# Designing a minibinder for a YokE-like PH domain

The target is the YokE-like PH domain-containing protein from Pseudoleptotrichia goodfellowii.

Target sequence: MNSDRNNEQDESIIKFFEENNIIYEKNYLFVMGFVKVEPMDYFIRAITFRFMPLHYIVLFEKDEIKFYGFKSFKFHPNPELIIKKSEIAEIKLTNNNFLGKLKIFTKSSEEKIKTYDFKVIVGNRKWTKENLEYLRNSEWSSKMI

Starting binder sequence: DEELIKDTYAEVPVVLFDNGIDPDKVSRRTIIRIVKKGLKTPNAPERLALIKEEVAKVVEARQ

In silico complex, binder last:
Amino acid sequence: MNSDRNNEQDESIIKFFEENNIIYEKNYLFVMGFVKVEPMDYFIRAITFRFMPLHYIVLFEKDEIKFYGFKSFKFHPNPELIIKKSEIAEIKLTNNNFLGKLKIFTKSSEEKIKTYDFKVIVGNRKWTKENLEYLRNSEWSSKMI
Amino acid sequence: DEELIKDTYAEVPVVLFDNGIDPDKVSRRTIIRIVKKGLKTPNAPERLALIKEEVAKVVEARQ
């Protein structure tokens, strides 16, 4: 049994998926940010110390990306945000050994958010590094810069 | 500058998670204190070291 892959946090994410009949592979990441705000609004909230960034599991399905919220030690089964692959112009997914960046640029909309900006929680998580590589070699790579 | 703030706000929870501490179990006051200390330097290795030093105090206090 390889403990480096399946640390306690990864095990809780897998439990959440299984309890809610969510199909998964290595196509998920743990991220921080605000799903319903433009990057500038996120910046303003950060510098005023009014809000802490929220936590999400982001799941890259075949035709859409789903964001599941984390609150009060629970992941919530109803996604807070769903972005269809057809709505995405490009994805920027980069990382160093400690922190990653996930930016999703959507195709134009007059009143909708055009850019989503998240930080990927990496730290000491081997499973996250494996999942990042999996995603970069998946069908989602066609959207990646 | 914007990216420095975003990175620092992200680095604190990552260090907490790495130490087995759920950031939601740490007071907002404590999180902000650590972020402010990290923001004193734009140098990422130095910032991360400062954050890890502060988180170590949180770990010790909980034992």
């Amino acid at each position: 049994m390889n403990s480096d892959r399946n640390n306690e946090q990864d095990e809780s994410i897998i439990k959440f998926f299984e309890e809610n009949n969510i199909i998964y592979e290595k196509n998920y990441l743990f991220v921080m940010g605000f799903v319903k705000v433009e990057p500038m609004d996120y910046f303003i909230r950060a510098i005023t110390f009014r809000f802490m960034p929220l936590h999400y599991i982001v799941l890259f399905e075949k035709d859409e990306i789903k964001f599941y919220g984390f609150k009060s030690f629970k992941f919530h089964p109803n996604p807070e945000l769903i972005i269809k692959k057809s709505e995405i112009a490009e994805i920027k997914l980069t990382n160093n050994n400690f922190l990653g960046k996930l930016k999703i640029f959507t195709k134009s909309s007059e009143e909708k958010i055009k850019t989503y900006d998240f930080k990927v929680i990496v730290g000491n998580r081997k499973w996250t590094k494996e999942n990042l590589e999996y995603l970069r070699n998946s069908e989602w790579s066609s959207k990646m810069i | 500058d914007e990216e420095l703030i975003k990175d620092t706000y992200a680095e604190v929870p990552v260090v907490l998670f790495d130490n087995g501490i759920d950031p939601d179990k740490v007071s907002r006051r404590t999180i902000i204190r650590i972020v402010k200390k990290g923001l004193k330097t734009p140098n990422a290795p130095e910032r991360l070291a400062l954050i890890k030093e502060e988180v170590a105090k949180v770990v010790e206090a909980r034992q």

Every structure and every effect described here comes from computational prediction, not from measurement.

## Helix 1, helix 2 and the connecting loop

Candidate 1, D18->H/I31->F/I32->W, is predicted to be a far weaker binder than the starting design, which remains the incumbent, the best design so far. In helix 1, binder D18 rests against target G123 and N124, hydrogen bonds to the N124 backbone and forms a salt bridge with R125. In helix 2, binder I31 and I32 touch target M52 and F49, respectively. The variant has no reliable placement on the target. Lost charge or added bulk could be responsible, and the combined swaps cannot separate them.

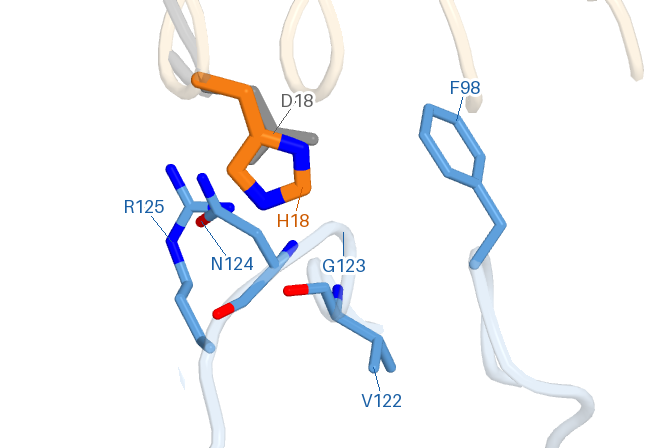
D18->H laid onto the incumbent's pose near target G123, N124 and R125, with the old side chain gray, the new one orange and target residues blue. Dashes in these pictures mark polar contacts in a single prediction; some don't hold up in repeat predictions, and the text doesn't count them.

Candidate 2 is I5->F, and its computed binding is about level with the incumbent's. Binder I5 in helix 1 touches target I47, while the larger ring also reaches A46 and F49. Elsewhere, binder Y9 trades its hydrogen bond to the backbone of target A46 for one to F51, and binder D18 stops packing against target N124. Gains and losses may cancel, and the swap is not kept.

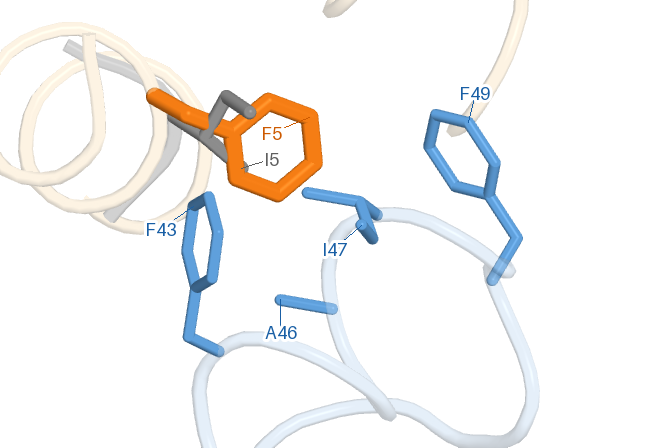
I5->F beside target F43, A46, I47 and F49.

Candidate 3, K25->R, seems to leave predicted affinity intact. Neither lysine nor arginine at this binder loop position makes a lasting contact with the target. A swap that preserves charge at such a site has little to act on, and the incumbent stays.

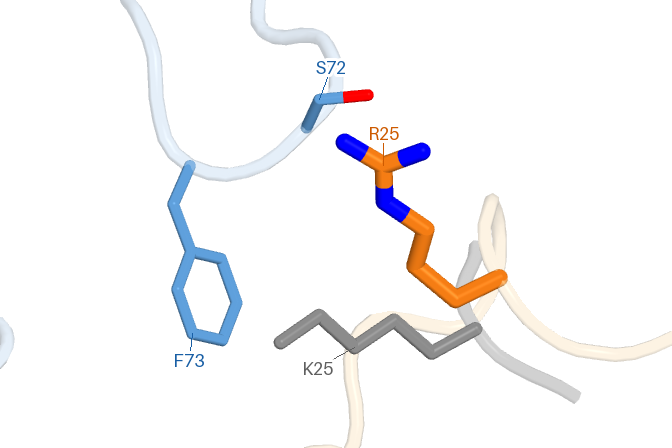
K25->R with target S72 and F73.

Given K6->Y/D18->S/D24->E, candidate 4 is expected to fall far short of the incumbent in binding. Binder K6 in helix 1 lies against target Y42 and F43 and pairs with D117, whereas binder D24 in the loop only grazes the target. No dependable pose emerges after the swaps. Removing the charges at both 6 and 18 is a plausible cause, though no swap is isolated.

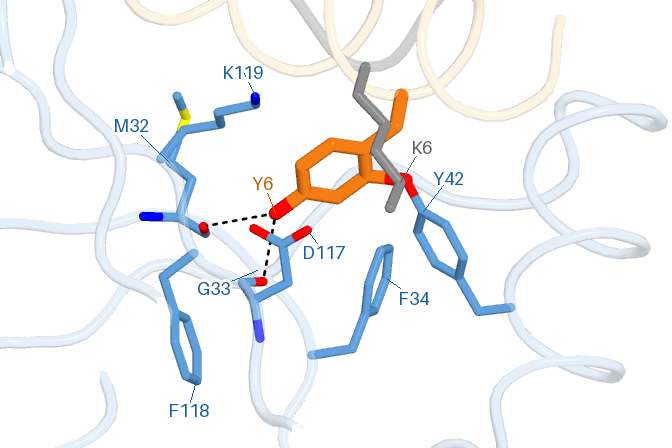
K6->Y among target F34, Y42, D117 and K119.

The takeaway for candidate 5, E2->L, is that predicted binding holds steady. At the start of helix 1, both glutamate and leucine lean on target F43. Binder K6 and L39 pick up contacts with target K119 and F49, while binder E3 comes near the like charge of target D117. A more hydrophobic position 2 apparently offers no net benefit, so E2 stays.

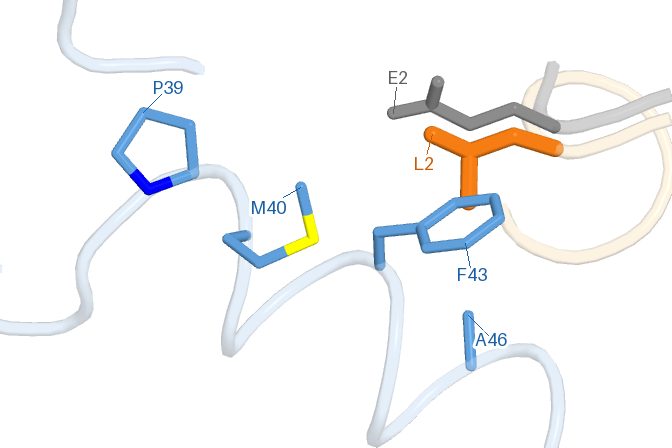
E2->L near target P39, M40, F43 and A46.

## The surface around target M32, F98 and R125

Candidate 6, L48->S, yields a binder predicted to grip the target less firmly than the incumbent does. Binder L48 reaches from helix 3 to F98 in a target loop, a ring also contacted by binder E11, V14 and V15. With serine, the binding mode becomes uncertain. A small polar side chain probably covers that ring poorly, and it may also loosen the binder's own helical packing.

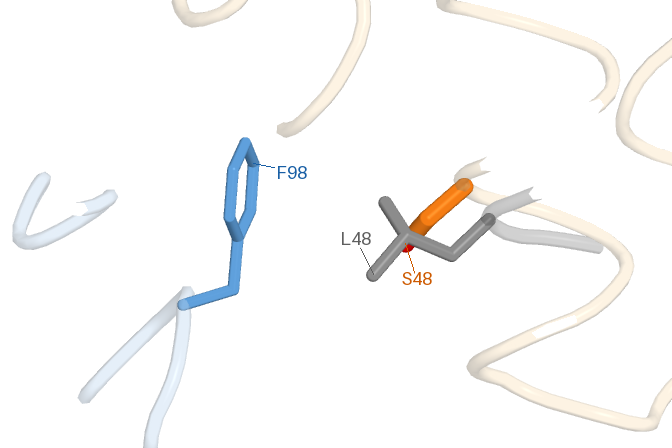
L48->S next to target F98.

As a variant of the incumbent, candidate 7, Y9->F/D24->E/K25->S, is a weaker binder in the prediction. Binder Y9 in helix 1 hydrogen bonds to the backbone of target A46 and contacts A46, F49, M52 and P53. Phenylalanine, lacking the hydroxyl, keeps only the packing with A46 and M52. In the binder loop, E24 gains contact with target K71 and hydrogen bonds to S72, while binder S25 stays disengaged. The losses at position 9 may outweigh those gains, but the swaps are not tested separately.

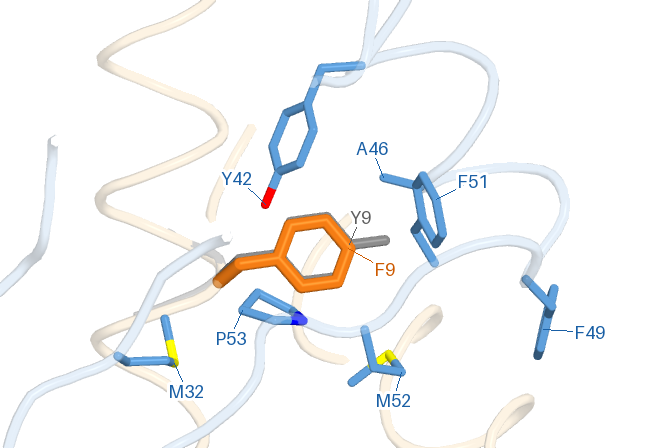
Y9->F with target A46, F49, M52 and P53.

For candidate 8, A10->I, the computed outcome against the incumbent is strongly negative for binding. Binder A10, midway along helix 1, sits against the target strand residues L99 and K119. The isoleucine variant cannot be placed with confidence. The likely lesson is steric: where a helix lies close to a strand, a methyl group fits and a larger, branched side chain may push the surfaces apart.

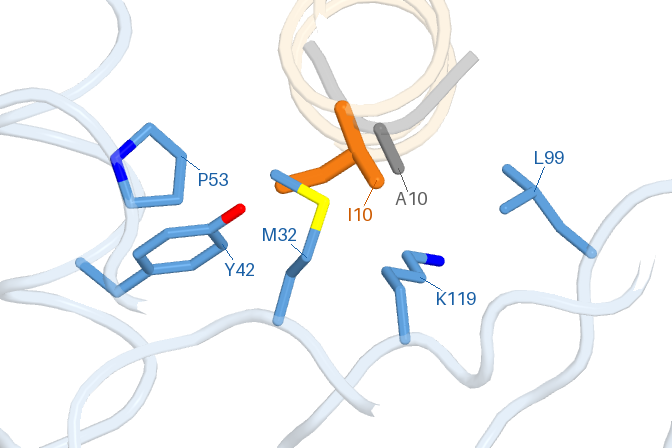
A10->I among target M32, L99 and K119.

Candidate 9, D18->N, seems to diminish predicted affinity sharply. Asparagine has nearly the shape of aspartate and can still form hydrogen bonds, but it cannot keep the salt bridge to target R125, and the variant finds no convincing pose. This lone swap isolates position 18 and suggests that its negative charge matters.

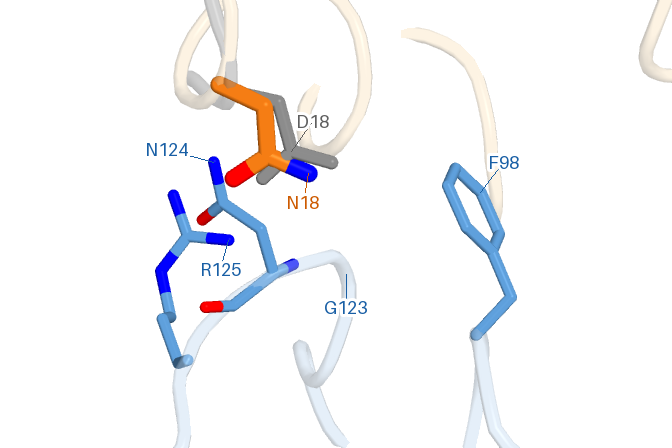
D18->N laid onto the incumbent's pose, with target G123, N124 and R125.

## The charged side chains of helix 1

Given E3->A/K25->E/L48->Y, candidate 10 is expected to bind far less well than the incumbent. Binder E3 in helix 1 forms salt bridges with target K101 and K119, which alanine cannot do. The other swaps reverse a loop charge and put a bulkier residue where binder L48 meets target F98. Without a trustworthy pose, lost attraction and crowding both remain possible explanations.

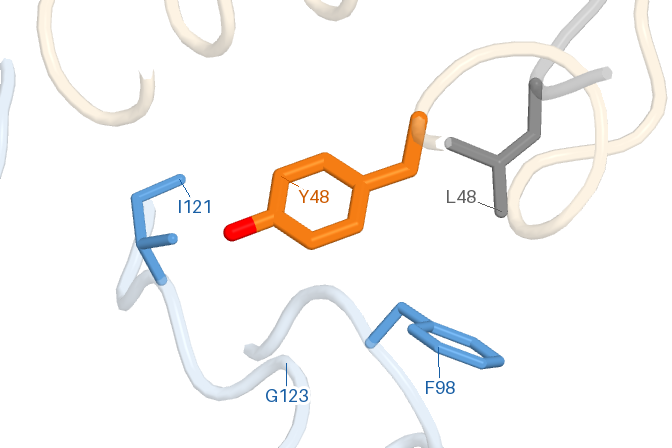
L48->Y with target F98, I121 and G123.

For candidate 11, D7->Y/D18->Y/I31->F, the takeaway is that modelled binding deteriorates severely. Binder D7 in helix 1 contacts target L99 and pairs with K119, much as binder D18 pairs with target R125. Both acids become large neutral rings, and the complex is no longer well defined. The result agrees with the sensitivity of position 18, but says little about 7 or 31 individually.

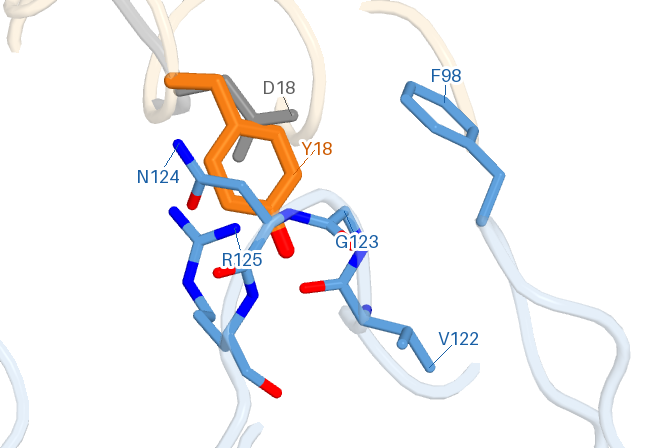
D18->Y laid onto the incumbent's pose, near target F98, N124 and R125.

Candidate 12, K6->E/E11->A/D24->E, yields a binder with a looser predicted grip than the incumbent's. Binder E6 loses the salt bridge to target D117 and only brushes F43 and K119, while binder A11 in helix 1 scarcely reaches target F98. Binder E3 also loses its pairing with target K119. Binder E24 again engages target K71 and S72, which apparently cannot make up for the losses along helix 1.

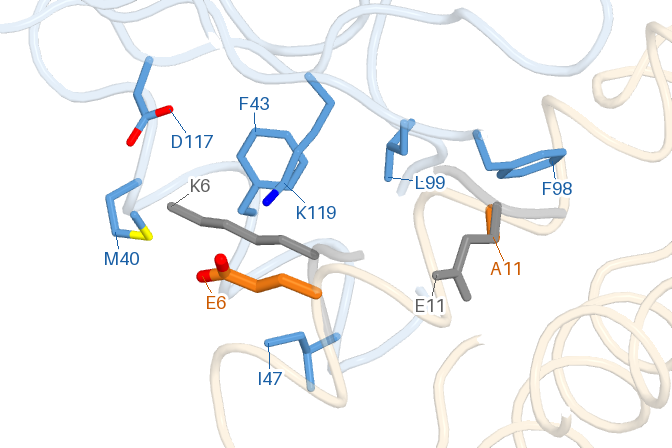
K6->E/E11->A with target F43, F98, D117 and K119.

Candidate 13, D7->T/Y9->L/V15->K, is predicted to be a much weaker binder than the incumbent, still the starting design. These helix 1 swaps remove the acid that pairs with target K119, remove the tyrosine that hydrogen bonds to target A46, and put a charge where valine meets target F98. The new contacts cannot be read reliably, and any of the swaps could contribute.

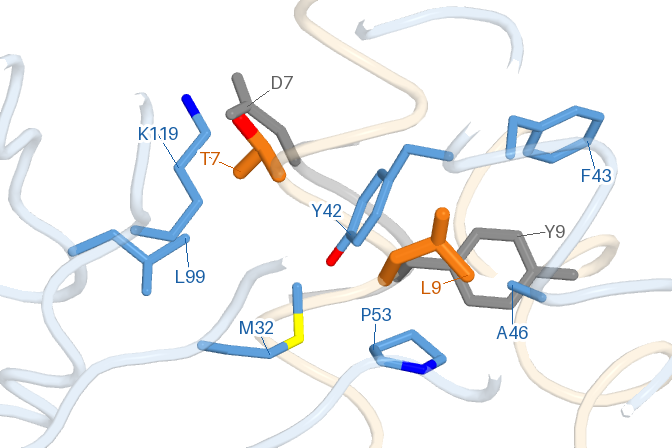
D7->T/Y9->L with target A46, P53, L99 and K119.

## Where helix 1 meets the target's strands

For candidate 14, V15->S/F17->H/R29->E, the computed outcome against the incumbent is positive for binding. Binder F17, late in helix 1, contacts target F30, H55 and I121. Histidine gives up I121, keeps the others and adds hydrogen bonds to target Q9 and H55, while its backbone bonds to target R125. Binder S15 only skims target F98, and position 29 in helix 2 has no stable contact before or after. Binder E3 and D7 gain salt bridges to target K103 and K101, respectively. The added polar contacts may explain the gain, but no single swap earns the credit. All three carry forward in the new incumbent.

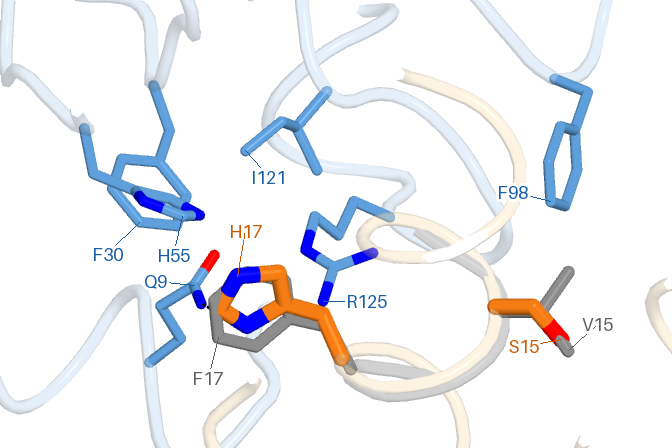
V15->S/F17->H with target Q9, F30, H55, F98 and R125.

Candidate 15 applies A10->I to this incumbent, and it seems to diminish predicted affinity greatly. As before, alanine nestles against target L99 and K119, and isoleucine leaves the binder without a credible pose. The same result in two backgrounds strengthens the inference that space is tight here, and A10 stays.

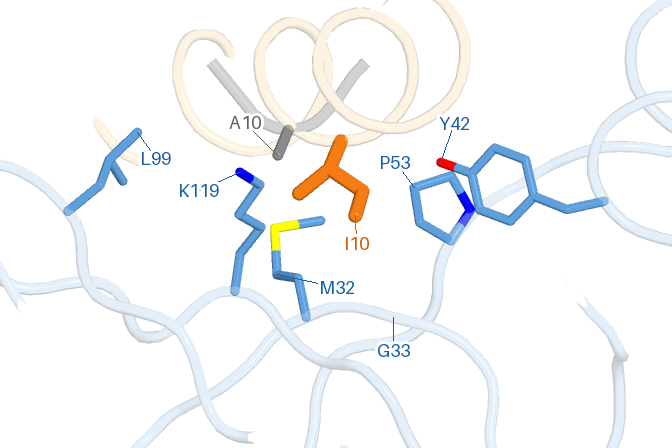
A10->I near target M32, P53, L99 and K119.

Given H17->Y, candidate 16 is expected to surpass the incumbent in binding. Tyrosine drops the hydrogen bonds to target Q9 and R125 but keeps the one to H55, and its packing extends beyond F30 and H55 to F70 and I121. In the binder loop, D22 gains a hydrogen bond to target S72, and binder P23 meets target H55. Tyrosine plausibly suits this partly polar, aromatic site by combining a broad ring with a hydroxyl. The variant becomes the incumbent.

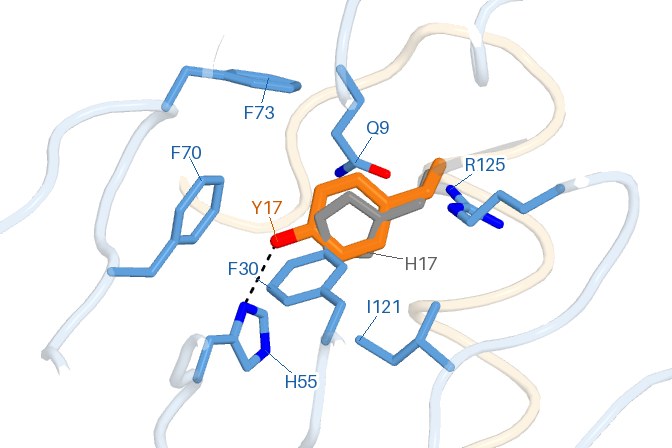
H17->Y among target F30, H55, F70, F73 and I121.

The takeaway for candidate 17, P13->I, is that predicted binding improves. Both residues touch target M32, so the local contact alone does not explain the gain. Elsewhere, binder K6 and Y9 reach target F34 and binder D7 regains its salt bridge to target K101, while binder E2 and I5 lose contacts. Proline lacks a backbone NH and tends to bend a helix, so replacing it may let helix 1 settle differently. I13 joins the incumbent.

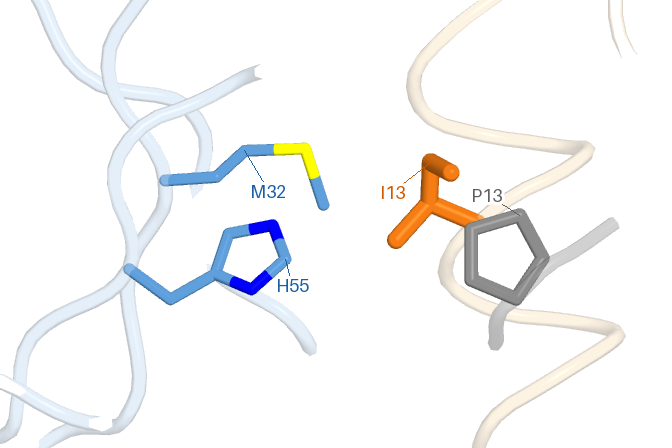
P13->I beside target M32 and H55.

Candidate 18, Y17->I, yields a binder modelled to hold the target less firmly than the incumbent does. Binder Y17 contacts target F30, H55, F70, F73 and I121 and hydrogen bonds to H55, whereas isoleucine touches only target R125. Hydrophobicity alone appears insufficient without the reach and flat face of a ring, and Y17 stays.

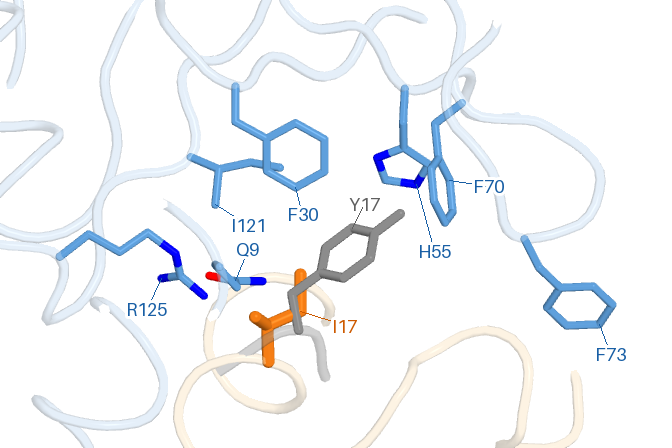
Y17->I with target F30, H55, F70, F73, I121 and R125.

## The whole interface

The best design overall is candidate 17, which carries P13->I/V15->S/F17->Y/R29->E relative to the starting design and is predicted to bind far better.

Final binder sequence: DEELIKDTYAEVIVSLYDNGIDPDKVSRETIIRIVKKGLKTPNAPERLALIKEEVAKVVEARQ

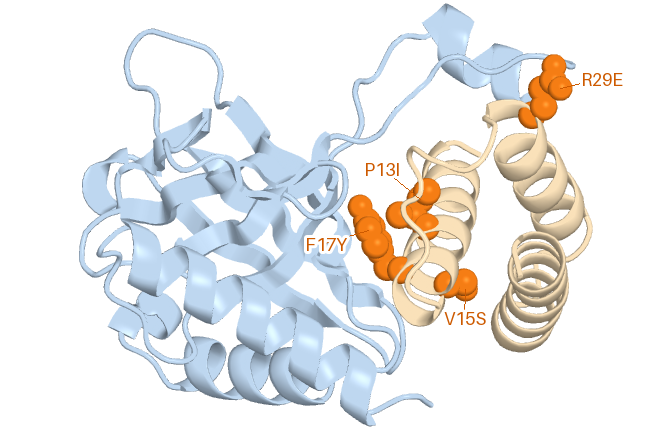
The final complex, with the target pale blue, the binder pale orange and the side chains that differ from the start as orange spheres.

The predictions favor a binder whose helix 1 carries most of the interface, with acids flanking a hydrophobic middle. Binder E3 and D7 pair with target K101 and K119, and binder D18 pairs with target R125. Between them, the favored residues are a small alanine at 10, isoleucine over proline at 13, and a ring that can hydrogen bond at 17, with tyrosine the best of those tried. Binder V14 and L48 provide nonpolar cover for target F98. Keeping binder E3, K6, D7 and Y9 also looks prudent, although that evidence comes from combined swaps.

The predictions are indifferent to the lone swaps tried at binder positions 2, 5 and 25. They argue against removing the charge at 18, crowding position 10, trading the ring at 17 for isoleucine, or placing a small polar residue at 48.